Researcher: The target is a Crp/Fnr family transcriptional regulator from Sphingomonas: MAIEFRPGQAPAQLADFDENRLLKTFPEPLRESLIGQATIIHLEDGDAVHDVGEEVSRSLFPLGSAMISMLADIDNGRSIEVASIGREGAIGGIVSCGHSPAFAKVVVLMGGRFLSLPMSFLEESKATSGLLRNIFCRYSDYLLAQIMQTVACNAFHSIEERAARWLLTAQDRAGDRLRLTQEEMARLLGVQRTTINAVARELQEEGLIATRRGAIEIESREGLLRRSCACYRTVENFFDDIIGETGSGASDGCD

The starting design is a 65-residue minibinder: NDFTDAQFKETDKIWKQIKKYLRKLTKLHKKSTLEDKDTPEFKKEYASIKKKLHKYFKQLFKVMQ

Co-folded model of the target and the binder:
Amino acid sequence: MAIEFRPGQAPAQLADFDENRLLKTFPEPLRESLIGQATIIHLEDGDAVHDVGEEVSRSLFPLGSAMISMLADIDNGRSIEVASIGREGAIGGIVSCGHSPAFAKVVVLMGGRFLSLPMSFLEESKATSGLLRNIFCRYSDYLLAQIMQTVACNAFHSIEERAARWLLTAQDRAGDRLRLTQEEMARLLGVQRTTINAVARELQEEGLIATRRGAIEIESREGLLRRSCACYRTVENFFDDIIGETGSGASDGCD
Amino acid sequence: NDFTDAQFKETDKIWKQIKKYLRKLTKLHKKSTLEDKDTPEFKKEYASIKKKLHKYFKQLFKVMQ
Repeated sequence: MAIEFRPGQAPAQLADFDENRLLKTFPEPLRESLIGQATIIHLEDGDAVHDVGEEVSRSLFPLGSAMISMLADIDNGRSIEVASIGREGAIGGIVSCGHSPAFAKVVVLMGGRFLSLPMSFLEESKATSGLLRNIFCRYSDYLLAQIMQTVACNAFHSIEERAARWLLTAQDRAGDRLRLTQEEMARLLGVQRTTINAVARELQEEGLIATRRGAIEIESREGLLRRSCACYRTVENFFDDIIGETGSGASDGCD
Repeated sequence: NDFTDAQFKETDKIWKQIKKYLRKLTKLHKKSTLEDKDTPEFKKEYASIKKKLHKYFKQLFKVMQ
């Protein structure tokens, strides 16, 4: 009976569910049914969560300001981000039926605390809970929409628009101060570092951001909203429509 | 944007289909109760919408490669 024993893991507490918008929608009886299998892990910036083809055995829920990136290879060893996931969501078996190998590389973008649940336990729980199935069904649809919108955005919109969209999304999940270098941003957006340096300089000259060593501070959300393509609002509207603003689901069932 | 005019037109056409089915998916979720989602009618419609989305997404991703 080898339950996963990992150094640096701790039992989760019921209050940890409030630090993630998806987990926050779980009613207390559901949280109590999951808590015995829930652990808190700490991951650092740049940690690999899984690579393409690896067996995915756990679902991870970013807490607080933690963020992860889902990366697709485009060629010549380059990658581009097709989705970012923070406290609004989860990764690990969300878009598959659990026991499938990973179809994308996932890395930690901004480290911190994550709630971890065994995927086998979640699958068992979904078999007996229509509510849990519904929550994950809706989130899976949102994540798919984010991925599709990001891929389309990469095709249709300028790097300036895509950078502003990305910064707004990151601000929503991690706040105004982002532990991010311009080189990392270039990799996420699939462009050369010099291209991002020029964009960052322009945004800073307009007073929209301030660059610091290893960080970007957002100075004007309203300014970034004006520079962003509509993709930012489209994804946010889809989240609101399908998950619900409160995420409670008390009056709507699936909605 | 490195796309030719033909690639741009093709991706725009595919993206319009993706948006159409995303709207259908949203409507299905909004009109369905928790109990509705266990019915064969919901499961069939949901599966049909998701199949279309996956098909068009694969097409979109291929054009962008």

How does it sit?

Modeller: Its first and third helices lie against a mostly helical surface. Trp15, Phe57 and Leu60 cover a hydrophobic patch spanning the target's Met148 to Phe156, while His29, Tyr46 and Lys50 converge on the target's Asp141. Below, residues numbered above 65 are the target's and the rest are the binder's. All structures and outcomes here are computed predictions, untested by experiment.

Researcher: What happens with H29Q and L53F together?

Modeller: His29 hydrogen-bonds to Asp141 and touches Arg138 and Ile242; Leu53 rests against Leu144 and Met148. The pair underperforms in silico, and the model cannot place the binder reliably. Either swap could be responsible.

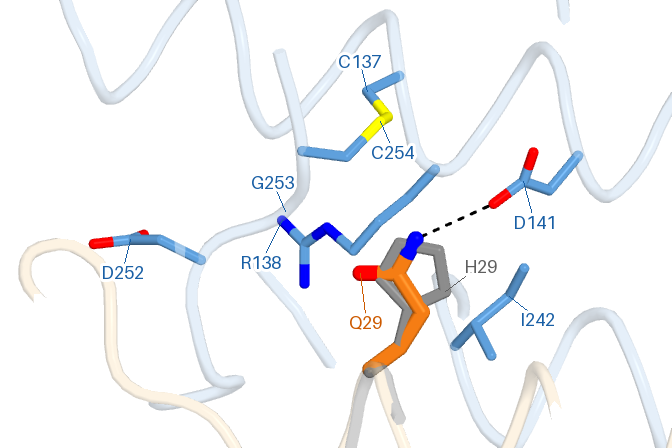
H29Q near Arg138, Asp141 and Ile242, with the old side chain gray, the new one orange and target residues blue. Each close-up shows one of several predicted models, with close polar atoms joined by dashes; the discussion ignores those that don't recur across predictions.

Researcher: And L25Y?

Modeller: Leu25 lies against Asp141. Tyrosine is predicted to diminish binding. No dependable pose emerges; perhaps the ring crowds the polar groups around that aspartate.

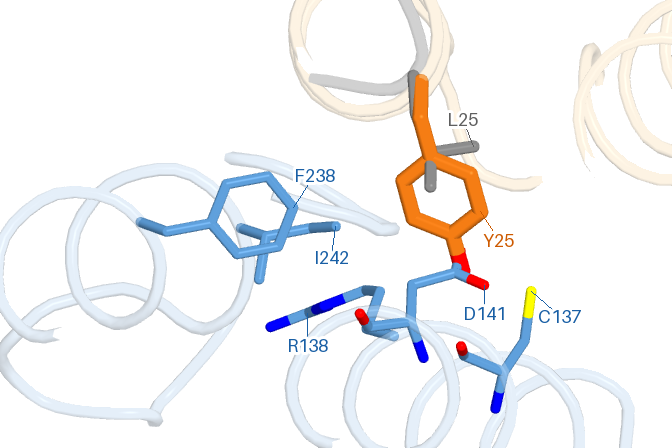
L25Y, overlaid on the earlier design's pose, near Asp141, Phe238 and Ile242.

Researcher: What about F8M with H29Y?

Modeller: Phe8 touches Phe156, and His29 bonds to Asp141. This variant is less likely to bind, by the model, and its placement is uncertain. Tyrosine may be too long for histidine's site, but this step cannot separate the swaps.

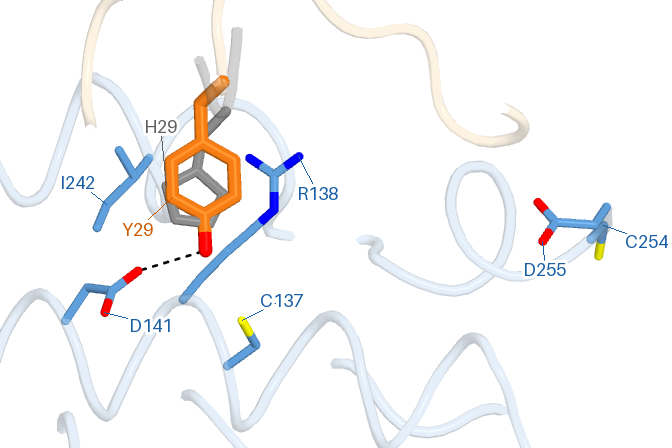
H29Y near Arg138, Asp141 and Ile242.

Researcher: How does L60F fare?

Modeller: Leu60, on the third helix, contacts Val151 and Ala152. The variant outperforms the start in silico and becomes the working design. Phenylalanine keeps both contacts and reaches Phe156, probably covering the hydrophobic patch more fully.

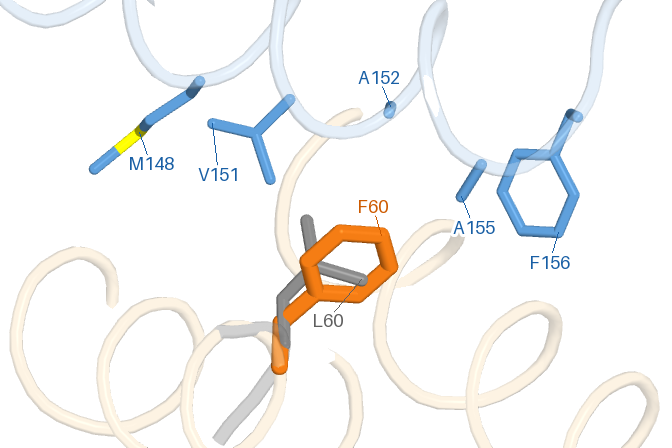
L60F beside Val151, Ala152 and Phe156.

Researcher: And D12R with K19Q?

Modeller: On the first helix, Asp12 grazes Phe156, while Lys19 has no lasting target contact. Together the swaps are predicted to boost binding, and both are kept. Arg12 settles against Phe156; Gln19 still has no steady partner. Arginine plausibly suits an aromatic face better than aspartate does, though its contribution isn't isolated.

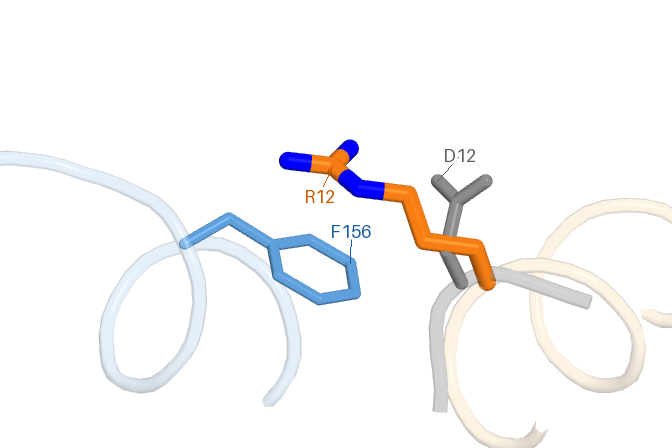
D12R beside Phe156.

Researcher: What does K37M do?

Modeller: Lys37, on the second helix, hydrogen-bonds to Asn134 and sits near the positively charged Arg138. The methionine variant is predicted to bind better and carries forward. Met37 lies against Asn134 and Cys137, so relieving charge repulsion and adding nonpolar contact may outweigh the lost hydrogen bond.

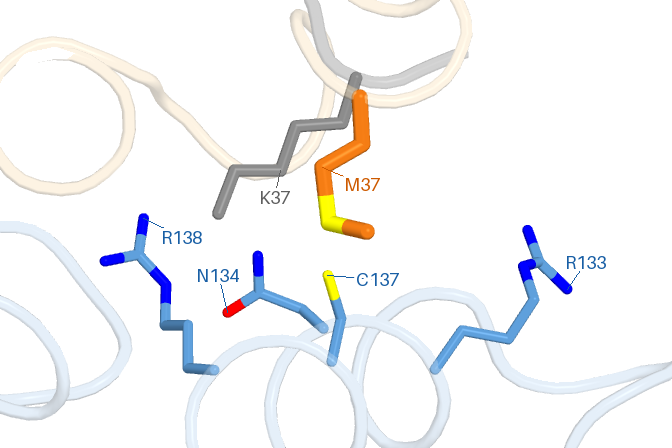
K37M near Asn134, Cys137 and Arg138.

Researcher: And H29L alone?

Modeller: His29 now makes a backbone hydrogen bond with Arg138, besides bonding to Asp141 and touching Ile242. Leucine is predicted to diminish binding sharply, leaving no trustworthy pose. Its side chain cannot hydrogen-bond. The glutamine and tyrosine variants also fell short, albeit with accompanying swaps, so histidine's shape may matter alongside its polarity.

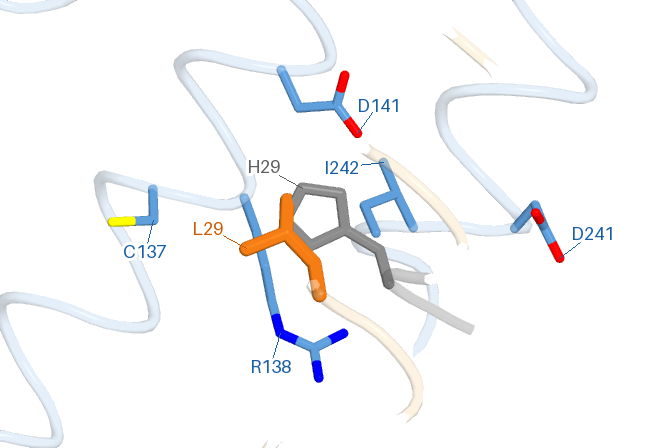
H29L near Arg138, Asp141 and Ile242.

Researcher: What about K50M?

Modeller: Lys50, on the third helix, forms a salt bridge with Asp141. The swap underperforms in silico. Methionine only brushes Asp141 and Leu144, apparently too little to replace the charge pairing.

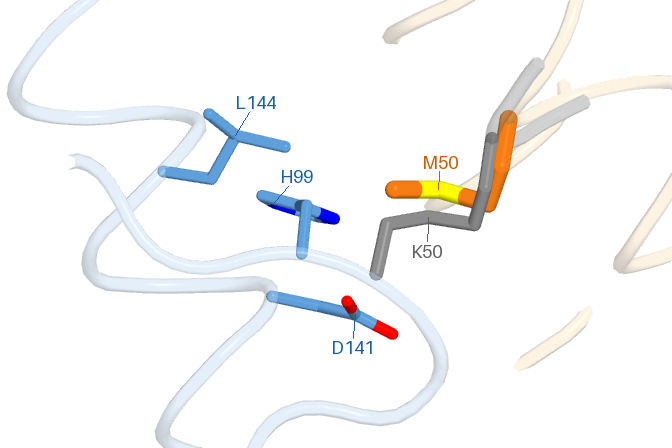
K50M near His99, Asp141 and Leu144.

Researcher: And L34M?

Modeller: Leu34, on the second helix, touches Gly130, Leu131 and Asn134. Predicted binding is about the same, so leucine stays. Methionine meets the same residues, suggesting either hydrophobic chain serves.

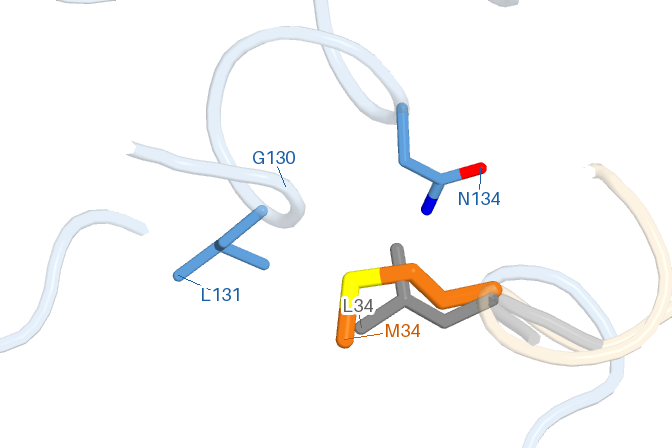
L34M beside Gly130, Leu131 and Asn134.

Researcher: How does L25H fare?

Modeller: Leu25 still sits against Asp141. With histidine the design is far less likely to bind, by the model, and has no reliable placement. Taken with tyrosine, this suggests polar rings fit poorly here, despite the neighboring carboxylate.

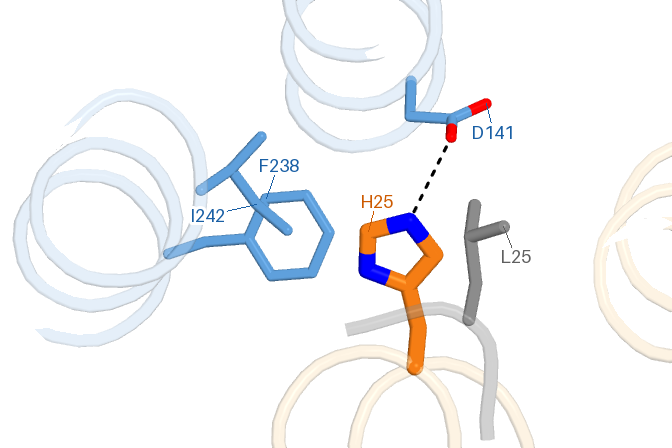
L25H near Asp141, Phe238 and Ile242.

Researcher: What about W15A with M64F?

Modeller: Trp15 spans Met148, Gln149, Ala152 and Phe156; Met64 touches Val151 and Ala155. This variant is predicted to bind worse. Ala15 reaches only Phe156, and Phe64 makes no stable contact. Lost packing at either position could explain it.

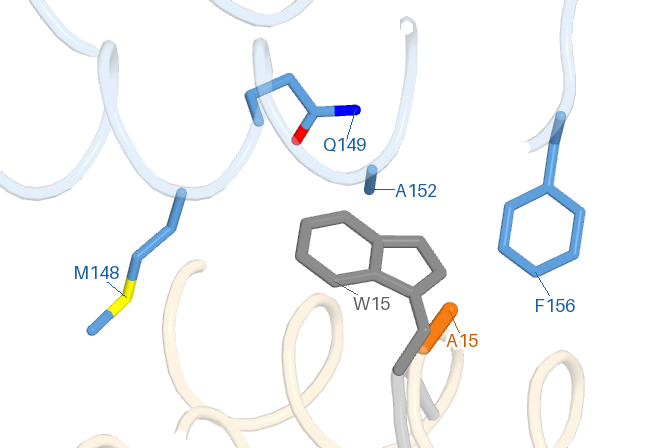
W15A near Met148, Gln149, Ala152 and Phe156.

Researcher: And F8M alone?

Modeller: Phe8, early in the first helix, leans on Phe156. Methionine outperforms it in silico and joins the working design. Met8 touches the same residue, so its contacts don't explain the gain, though Lys30 and Leu34 add backbone hydrogen bonds with Asp241 and Asn134, respectively. This suggests H29Y was the liability in the earlier pairing, although the background has changed.

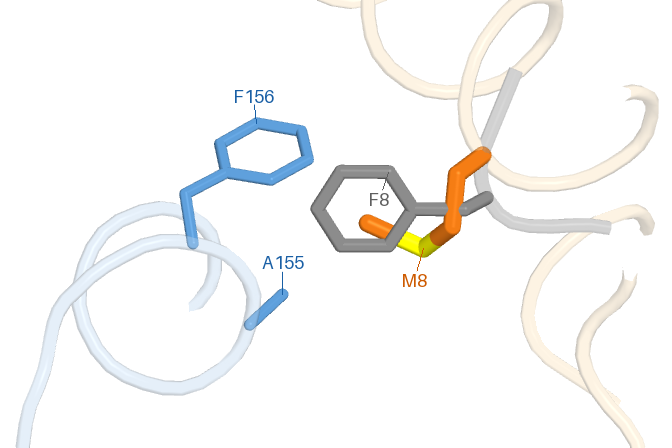
F8M near Ala155 and Phe156.

Researcher: What does R12Y do?

Modeller: Arg12 rests on Phe156. Tyrosine is predicted to diminish binding. It also touches Phe156, but elsewhere Lys30 loses its packing and backbone hydrogen bond with Asp241. As arginine is favored over tyrosine and possibly aspartate, a flexible cation may suit this spot.

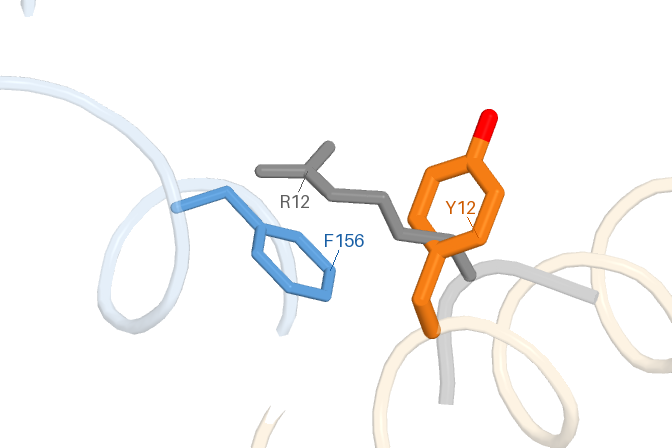
R12Y beside Phe156.

Researcher: And T33N?

Modeller: Thr33, in a loop, skims Arg138. The variant performs about equally in silico and isn't kept. Asparagine's contact is just as faint, probably leaving little to gain or lose.

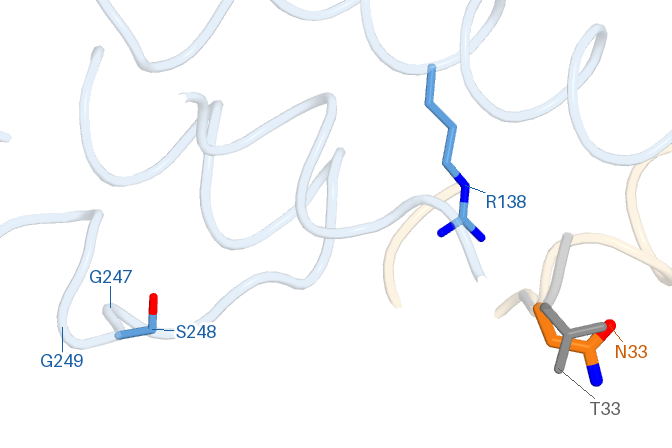
T33N near Arg138 and Ser248.

Researcher: How about W15Y with F61V?

Modeller: Trp15 covers Met148, Gln149, Ala152 and Phe156, while Phe61 just reaches Val151. The pair underperforms the working design in silico. Tyr15 hydrogen-bonds to Gln149 but gives up Met148, and Val61 has no consistent contact. The new bond may not repay the lost hydrophobic coverage, though neither swap can be singled out.

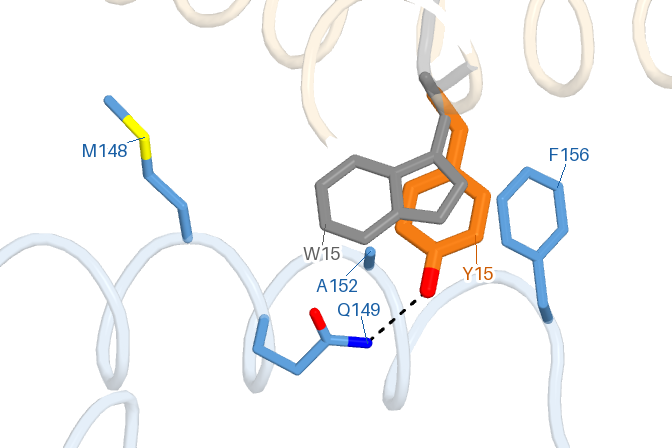
W15Y near Met148, Gln149, Ala152 and Phe156.

Researcher: And T11L with Y46H?

Modeller: Thr11 touches Phe156; Tyr46 contacts Cys137 and hydrogen-bonds to Asp141. This step is predicted to boost binding, and both swaps are kept. Leu11 offers Phe156 a more hydrophobic neighbor, while the smaller His46 retains the Asp141 bond without touching Cys137. Either or both could contribute.

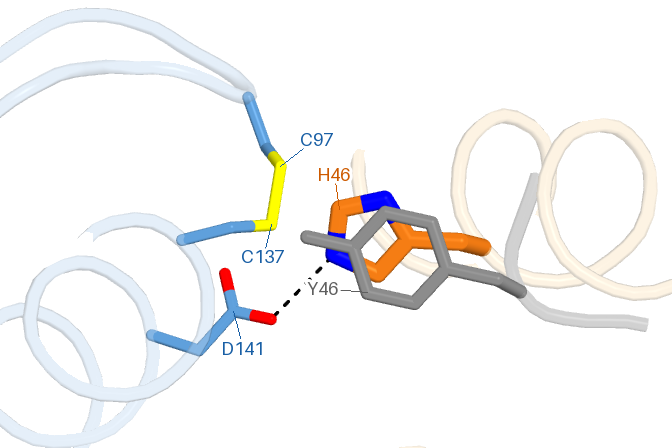
Y46H near Cys137 and Asp141.

Researcher: Which design ranks highest overall?

Modeller: The one carrying F8M, T11L, D12R, K19Q, K37M, Y46H and L60F. It has a confidently modelled interface and is predicted to bind far better than the start: NDFTDAQMKELRKIWKQIQKYLRKLTKLHKKSTLEDMDTPEFKKEHASIKKKLHKYFKQFFKVMQ

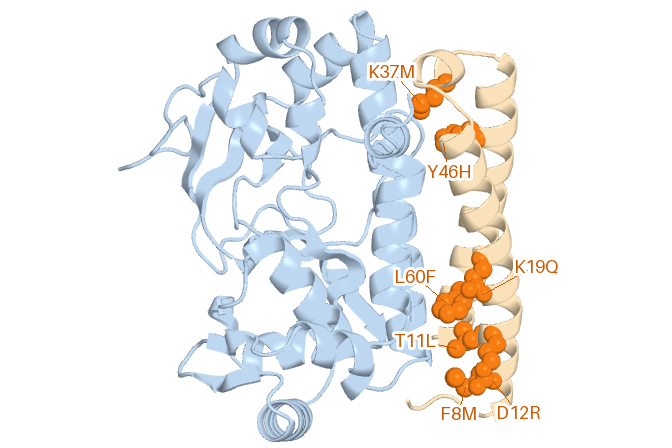
The whole final complex, with the target pale blue, the binder pale orange and side chains that differ from the start as orange spheres.

Researcher: So what does this target want from a binder?

Modeller: The predictions favor broad coverage of the hydrophobic patch, with large aromatics at Trp15, Phe57 and Phe60, and with Met8, Leu11 and Arg12 gathered around the target's Phe156. Around its Asp141, they favor hydrogen bonds from His29 and His46, a positive charge from Lys50, and aliphatic packing from Leu25. Beside its Arg138, neutral Met37 is preferred to lysine. Positions 33 and 34 tolerate the conservative swaps tried.

They argue most strongly against leucine at 29 and histidine at 25, and also against tyrosine at 12 or 25 and methionine in place of Lys50. Shrinking Trp15 looks unfavorable too, though that evidence comes only from paired swaps.